# Antibody Fv variants against a Synechococcus DUF2555 domain-containing protein

Target: MSEPVAISESILAAHTEDSVAALAQRLDADDYANPFDSLNDWHLMRALAIHRPDLVRPYVHLVDQEPFDEE

Starting Fv, numbered sequentially along each chain: VH: QVQLVQSGAEVAKPGTSVKLSCKASGYDFTLYRYQWVKQRPGQGLEWIGTIRPISGFAGYAQKFQGKATLTADKSSKTVYMHLSSLASEDSAVYYCARQSDKLHSSLEYWGQGTSVTVSS VL: DIVMTQSHLSMSTSLGDPVSITCKASQDISNLVAWYQQKPGQSPRRLIYSASTRDIGVPDRFTGSGAGTDFTFTISSVQAEDLAVYYCQQYYNRNLTFGGGTKLEIK

Computed backbone of the complex, before any changes:
Amino acid sequence: MSEPVAISESILAAHTEDSVAALAQRLDADDYANPFDSLNDWHLMRALAIHRPDLVRPYVHLVDQEPFDEE
Amino acid sequence: QVQLVQSGAEVAKPGTSVKLSCKASGYDFTLYRYQWVKQRPGQGLEWIGTIRPISGFAGYAQKFQGKATLTADKSSKTVYMHLSSLASEDSAVYYCARQSDKLHSSLEYWGQGTSVTVSS
Amino acid sequence: DIVMTQSHLSMSTSLGDPVSITCKASQDISNLVAWYQQKPGQSPRRLIYSASTRDIGVPDRFTGSGAGTDFTFTISSVQAEDLAVYYCQQYYNRNLTFGGGTKLEIK
């Protein structure tokens, strides 16, 4: 669960309103046992915000800030 | 300047409920998450739950499921905590705290606390 | 839940002396630890986050160290105003948990 996930054009194209809503719900709840799983979801939503903006528009607040509390 | 101003002290009878408020000022209210923390007299800090005002999402520690309900009002820049079925163990100081909307961040700013006393 | 254990409920020290407060996590939490100071009658104040990063306006005498499961908070030269309870807190997951607190008393 902590390994990086490659994000391809085919992965991005496969997303729907429902799958993005589910991703948004996970990020919104932030109920991850391992914070690196949350980082993987964050990067996926970020990539979707760039490549599928109509799907992500209601959720852009979830990826506006850095994923961790660092300087 | 960032401020979190909490509502005044509450005295309540067992079995009743109370609604506490935490008003934010000095920043964009919707860019942050808010946490509630309980501290019984002479004891440590205990996390109750989180609310994200932009979405309305609220999540709770298992111990507080059914006890606490968190809501937010974006127009008044206020988060609320409703405590139900009050009992003596609910007597405590309750803090609200602002958390960055980053996935994993700590609690930078705290309100002054609201004392709740449950007595018959 | 991730349990944060502060083994000492209180510590007594003299002005100008160093003091170290320890905190142990029940699992590896990387560096996702904060330290809070709570003076009598006041709300908690964050001093340290990310295990070792001082918050803005926090004096240099306050330091934090550690990673994984073992964390230390140190005051290099204790001042009278440092009378407080100190709490560690993990934010590795959403179920935020605090150590039980260590009360610093000044002799």
């Amino acid at each position: 669960m902590s390994e990086p996930v490659a994000i391809s054009e085919s992965i991005l194209a496969a997303h729907t309103e429902d799958s993005v809503a589910a991703l948004a719900q996970r990020l919104d709840a932030d109920d991850y046992a391992n914070p690196f799983d949350s980082l993987n979801d964050w990067h996926l939503m970020r990539a979707l915000a760039i490549h599928r903006p109509d799907l992500v528009r209601p959720y852009v607040h979830l990826v506006d800030q850095e994923p961790f509390d660092e300087e | 300047q960032v401020q979190l101003v909490q509502s005044g002290a509450e005295v309540a009878k067992p079995g009743t409920s109370v609604k506490l408020s935490c008003k934010a000022s000095g920043y964009d209210f919707t860019l942050y998450r808010y946490q509630w923390v309980k501290q019984r007299p002479g004891q440590g800090l205990e996390w109750i739950g989180t609310i994200r005002p932009i979405s309305g999402f609220a999540g709770y520690a298992q111990k507080f499921q059914g006890k606490a309900t968190l809501t937010a009002d974006k127009s008044s820049k206020t988060v609320y905590m409703h405590l139900s079925s009050l009992a003596s163990e609910d007597s405590a100081v309750y803090y609200c705290a602002r958390q960055s909307d980053k996935l994993h961040s700590s609690l930078e700013y705290w309100g002054q606390g609201t004392s709740v006393t449950v007595s018959s | 839940d991730i349990v944060m254990t502060q083994s000492h409920l209180s510590m007594s020290t003299s002005l100008g002396d160093p003091v170290s407060i320890t905190c142990k996590a029940s699992q590896d939490i990387s560096n996702l630890v904060a330290w809070y100071q709570q003076k009598p009658g006041q709300s908690p104040r964050r001093l340290i986050y990310s295990a070792s990063t001082r918050d803005i306006g926090v004096p240099d005498r306050f330091t934090g160290s550690g990673a994984g499961t073992d964390f230390t908070f140190t005051i290099s030269s204790v001042q009278a105003e440092d009378l407080a309870v100190y709490y560690c807190q993990q934010y590795y997951n959403r179920n935020l948990t605090f150590g039980g607190g260590t009360k610093l008393e000044i002799k």

All structures and binding effects here were computed and, however plausible, remain unmeasured predictions.

## The heavy loops and their light neighbours

The first variant swapped H to S at heavy position 104, in CDR-H3, where the histidine lay against target P35 and F68 and hydrogen-bonded to S38. It was predicted to be a far worse binder than the starting design and gave no reliable pose. Serine can hydrogen-bond, but probably lacked the reach and surface of the ring.

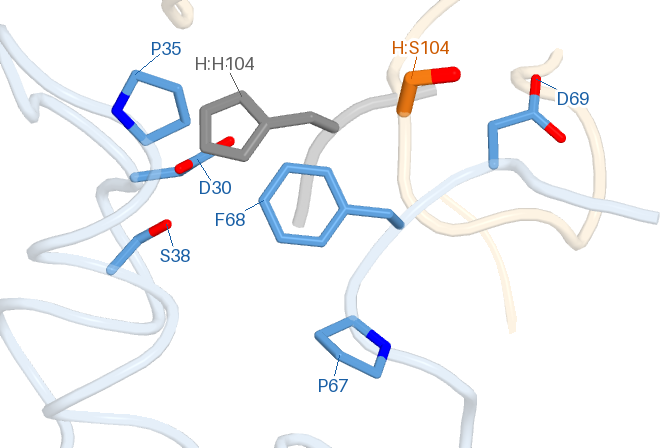
Heavy H to S at 104 on the earlier pose near target P35, S38 and F68, with the old side chain gray, the new orange and the target blue. Each close-up shows one of several predicted models, with close polar atoms joined by dashes; the text counts only contacts that most of the models share.

Next came I to L at heavy 54, D to G at heavy 101 and Y to R at light 92. I54 had touched target H61, D101 had grazed H61 and Q65, and Y92 had rested on P35. Predicted affinity trailed far behind the current lead, still the starting design. No pose was dependable, though losing an aromatic face against proline may have contributed.

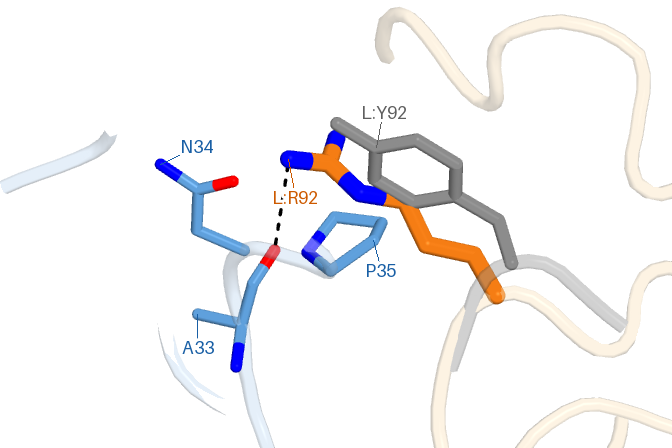
Light Y to R at 92 beside target A33, N34 and P35.

Another variant combined F to G at heavy 57, S to N at light 50 and R to Y at light 94. F57 had covered target D28 and A29, S50 had no lasting contact, and R94 had bonded to the A29 backbone, touched D30 and salt-bridged D31. Computed affinity decreased, and the binding mode was unclear. Tyrosine could not supply arginine's charge, one possible cost.

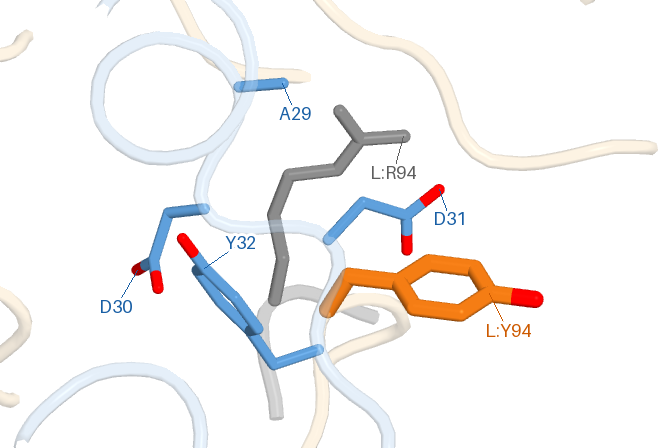
Light R to Y at 94 on the earlier pose near target A29, D30 and D31.

## Around the target's acidic residues

R to K at heavy 33 came with L to E at light 32 and Y to F at light 49. These positions had, respectively, salt-bridged target D30, brushed P35 and touched E71. Against the current lead, the variant was expected to bind much more weakly. The complex was unresolved, but adding a carboxylate near so acidic a target was a plausible liability.

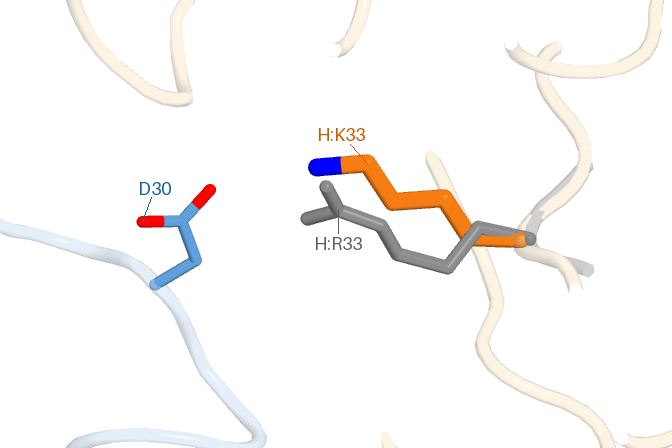
Heavy R to K at 33 on the earlier pose near target D30.

I to R at heavy 54, beside target H61, was paired with L to I at light 32 and Y to P at light 92, both beside P35. The variant was modelled as a far worse binder, with no settled pose. Proline may have distorted CDR-L3, but the swaps could not be separated.

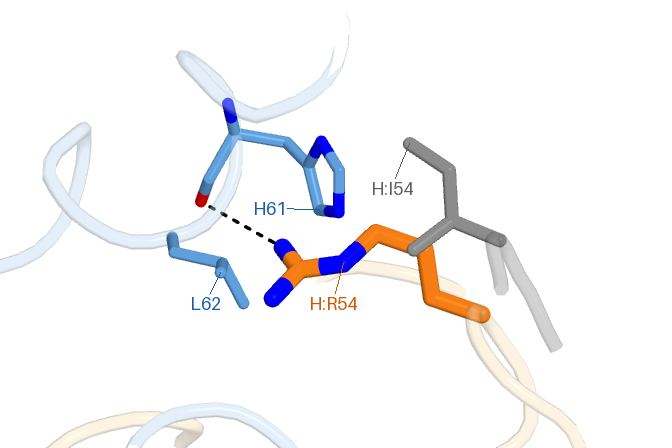
Heavy I to R at 54 beside target H61 and L62.

Then came S to Y at heavy 105, Y to S at light 91 and R to H at light 94. S105 had touched target D69, Y91 had no regular partner, and R94 had paired with D31. Predicted affinity fell far short of the current lead's. No trustworthy pose emerged; a mostly neutral histidine would probably replace that salt bridge poorly.

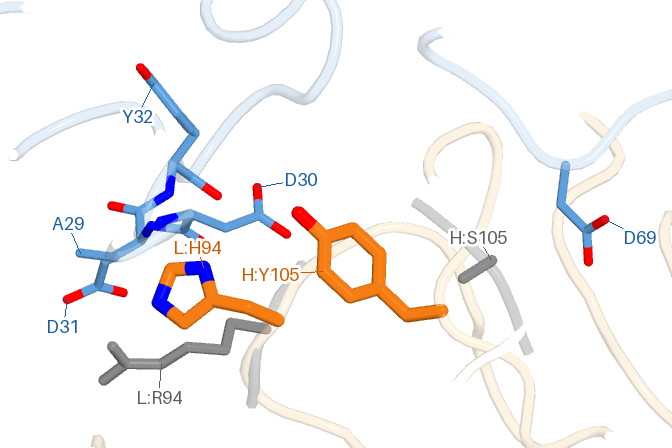
Light R to H at 94 and heavy S to Y at 105 on the earlier pose near target D31 and D69.

## The light loops beside P35

A single swap, L to F at light position 32, replaced the CDR-L1 leucine that only skimmed target P35. Computed affinity increased, and this variant became the current lead. F32 packed against both P35 and F68, while heavy H104 gained packing on S38. The broad ring apparently filled a nonpolar patch that leucine had hardly reached.

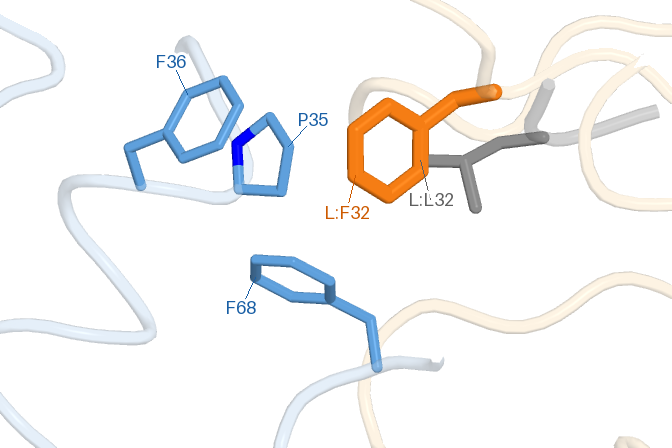
Light L to F at 32 beside target P35, F36 and F68.

With light F32 in place, the next swaps were F to W at heavy 57, Y to K at light 92 and R to L at light 94. The old residues had touched target D28 and A29, N34 and P35, and A29 through D31, respectively. The variant was predicted to bind much more weakly and could not be placed reliably. Giving up both a ring and a salt bridge in CDR-L3 may have hurt.

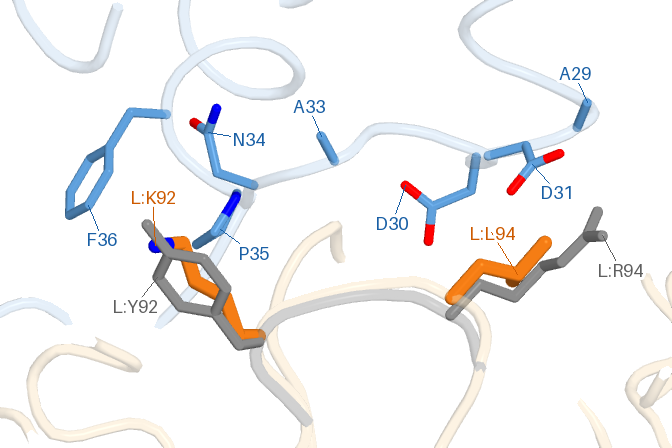
Light R to L at 94 and Y to K at 92 on the earlier pose near target D31, N34 and P35.

## CDR-H3 and the adjoining loops

Three heavy swaps followed: Q to R at 99, D to R at 101 and S to D at 105. Only D101 had any steady contact, a faint one with target Q65 and E66. The variant was a better predicted binder and became the current lead.

R99 salt-bridged target D30. R101 hydrogen-bonded to the D64 backbone and paired its own backbone with that of E66, while D105 found no partner. Heavy L103 gained target L39, and heavy H104 lost its S38 packing. Extra positive charge probably suited the acidic surface, though no swap was tested alone.

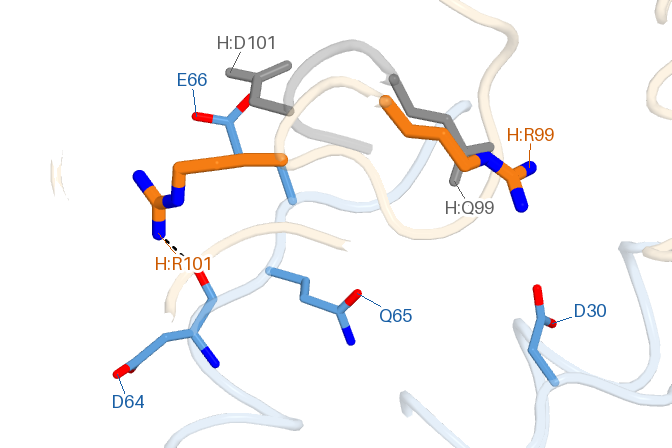
Heavy D to R at 101 and Q to R at 99 beside target D30, D64 and E66.

On that lead, R to Y at heavy 52 joined V to L at light 33 and Y to R at light 49. R52 had salt-bridged target D28 and bonded to the L27 and D28 backbone; neither light residue had a consistent contact. Modelled affinity trailed the current lead's by a wide margin. With no reliable pose, contacts could not identify the cause.

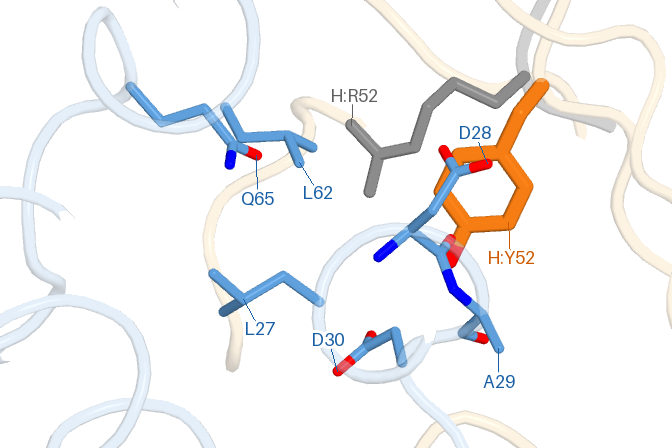
Heavy R to Y at 52 on the earlier pose near target L27 and D28.

R to Y at heavy 52 was retried with L to R at heavy 103 and F to W at light 32. R52 had held target D28, and F32 had covered P35, F36 and F68. L103 had nestled against L39, W42 and F68, its backbone bonded to E66. Expected affinity decreased sharply, and the pose was uncertain. A charge among those hydrophobic residues was a likely penalty.

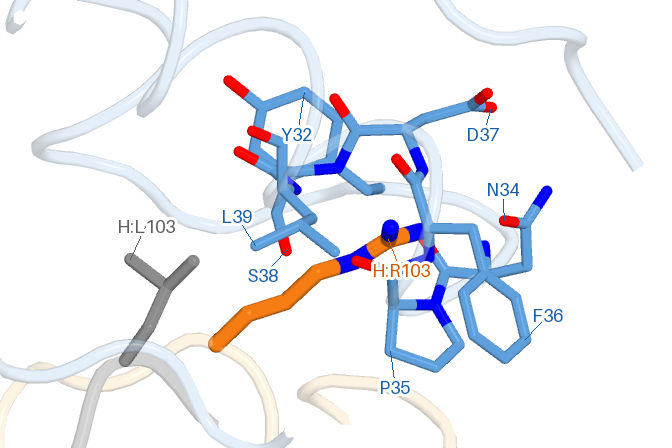
Heavy L to R at 103 on the earlier pose near target P35, S38 and L39.

Next were R to L at heavy 101, L to F at heavy 103 and Y to R at light 92. These had engaged the target's D64 and E66 backbone, its L39/W42/F68 cluster, and N34 and P35, respectively. The variant was computed to bind much more weakly, without a credible pose. Phenylalanine kept 103 nonpolar, but its shape or either companion swap could have been responsible.

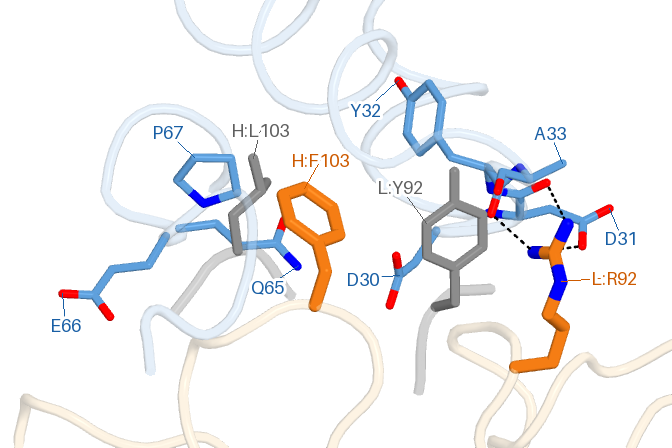
Heavy L to F at 103 and light Y to R at 92 near target Y32, A33, E66 and P67.

Another variant carried heavy swaps L to G at 31, R to V at 101 and H to G at 104. L31 had no persistent contact, R101 had bonded to target D64 and E66, and H104 had touched P35 and F68. It was a worse predicted binder than the current lead.

V101 packed on target Q65, while G31 and G104 merely grazed Q65 and F68. Heavy R52 lost its backbone bonds and heavy R99 its salt bridge. New packing by heavy R33 and K102 apparently did not compensate.

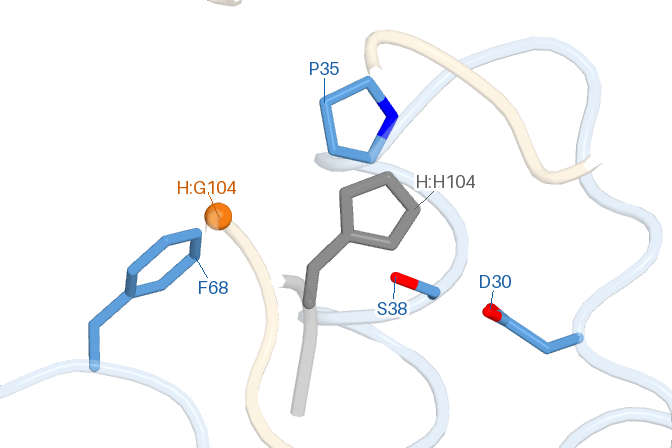
Heavy H to G at 104 beside target P35, S38 and F68.

F to Y at heavy 57, which had touched target A29, came with H to F at heavy 104 and F to L at light 32, both previously against P35 and F68. Computed affinity lay far below the current lead's.

Y57 added target D28 and F104 added L39 and P67, but light L32 kept only P35. Heavy R101 lost its E66 bond, and heavy D105 sat near the like-charged D69. Undoing the favourable F32 swap probably contributed, and broader packing at 104 did not rescue the variant.

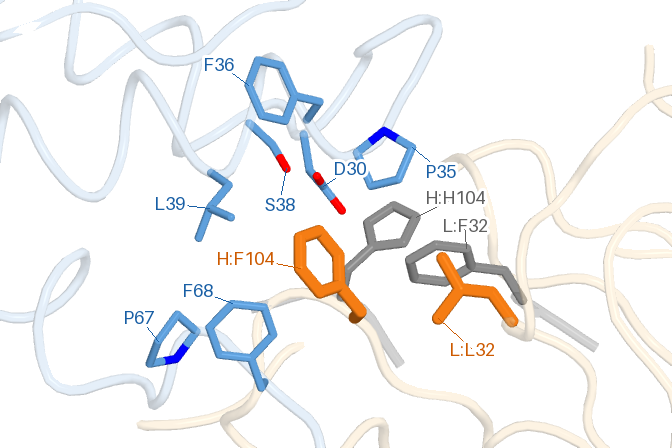
Heavy H to F at 104 and light F to L at 32 beside target P35, L39 and F68.

Then came I to L at heavy 54, L to K at heavy 103 and Y to F at light 92, positions that had touched target H61, the L39/W42/F68 cluster, and N34 and P35. Predicted affinity dropped steeply, leaving no convincing pose. Two swaps were conservative, making lysine in a hydrophobic site the likeliest suspect.

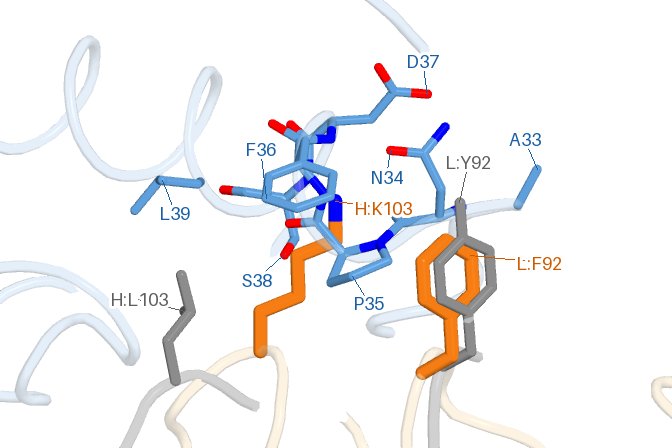
Heavy L to K at 103 and light Y to F at 92 on the earlier pose near target N34, P35 and L39.

## CDR-H2 and the surrounding contacts

Heavy swaps I to N at 54, F to I at 57 and H to N at 104 replaced residues touching target H61, A29, and P35 and F68, respectively. The variant was expected to bind far more weakly. Its placement was uncertain, but asparagine may have offered too little packing surface at either site.

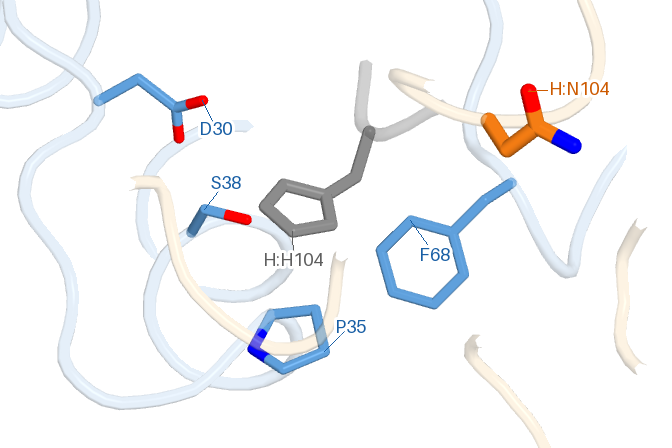
Heavy H to N at 104 on the earlier pose near target P35, S38 and F68.

R to Y at heavy 52 and Y to R at light 49 returned alongside F to T at heavy 57. R52 had held target L27 and D28, F57 had touched A29, and Y49 had no stable contact. The variant was modelled as a better binder and became the current lead.

Y52 packed on target H61, T57 touched and hydrogen-bonded to D28, and R49 brushed D69. Heavy R33 traded its D30 salt bridge for the L27 and D28 backbone bonds, heavy K102 salt-bridged D69, and heavy H104 left F68. Neighbours thus seemed to take over R52's duties. The earlier variant with Y52 and R49 had kept heavy F57 and carried light L33, so either difference could explain the reversal.

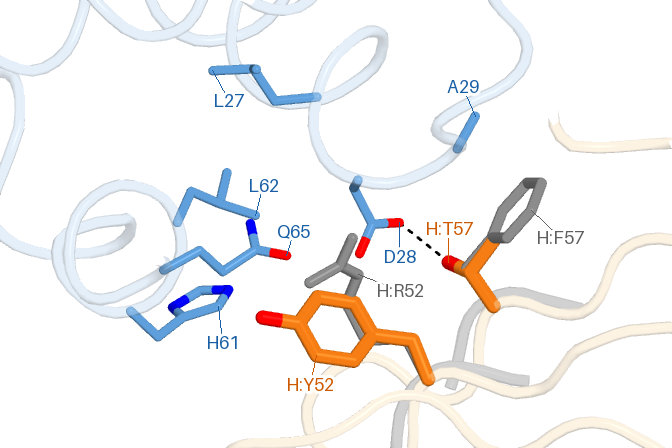
Heavy R to Y at 52 and F to T at 57 beside target D28, A29 and H61.

On this lead came L to S at heavy 31, H to S at heavy 104 and V to L at light 33. Only H104 had steady contacts, bonding to target D30 and S38 and resting on P35. Predicted affinity trailed the current lead's badly, with no dependable pose. This echoed the lone serine swap at 104, although the other swaps may have added to the loss.

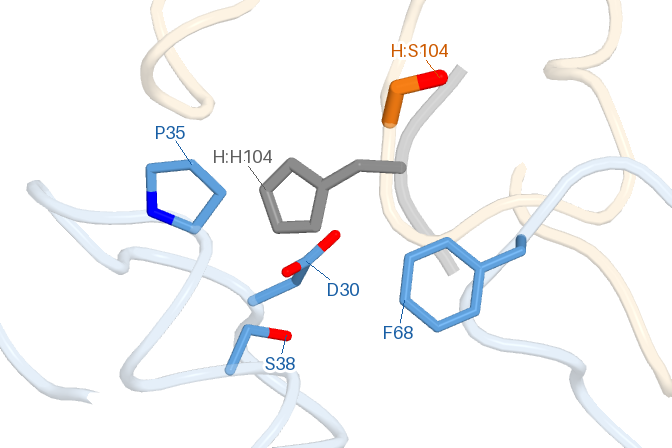
Heavy H to S at 104 beside target D30, P35 and S38.

## What the predictions favor

The best design carried heavy Y52, T57, R99, R101 and D105 with light F32 and R49. It was predicted to bind far better than the start, with moderate confidence in its interface.

Final Fv: VH: QVQLVQSGAEVAKPGTSVKLSCKASGYDFTLYRYQWVKQRPGQGLEWIGTIYPISGTAGYAQKFQGKATLTADKSSKTVYMHLSSLASEDSAVYYCARRSRKLHDSLEYWGQGTSVTVSS VL: DIVMTQSHLSMSTSLGDPVSITCKASQDISNFVAWYQQKPGQSPRRLIRSASTRDIGVPDRFTGSGAGTDFTFTISSVQAEDLAVYYCQQYYNRNLTFGGGTKLEIK

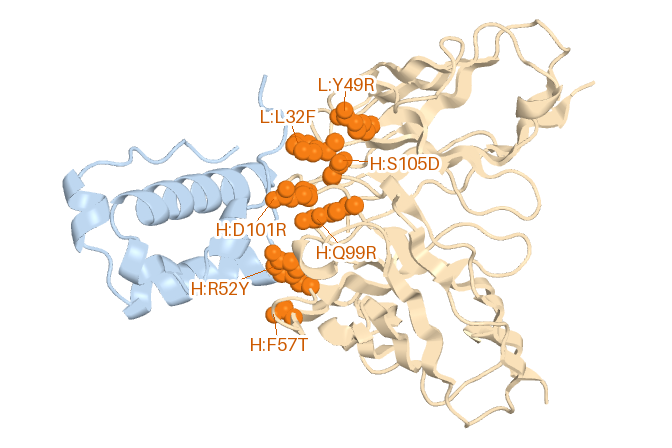
The final complex, with the target pale blue, the binder pale orange and side chains changed from the start as orange spheres.

The predictions favored rings around target P35: histidine at heavy 104, which also bonded to D30 and S38, phenylalanine at light 32, and tyrosine at light 92. Only the first two were supported by single swaps. Heavy L103 supplied nonpolar packing against target L39 and W42.

Elsewhere they favored basic side chains, with heavy R99 at target D30, heavy K102 at D69 and light R94 at D31. Heavy R33 and R101 bonded to exposed target backbone. In CDR-H2, heavy Y52 and I54 packed on target H61, while the small hydroxyl residues S55 and T57 met D28.

The changes to avoid, judged mostly from combined swaps, were replacing heavy H104, putting charge at heavy 103 or light 92, shrinking light F32 and removing light R94. Heavy Y52 was favored only alongside heavy T57 and light R49, so those three are best kept together.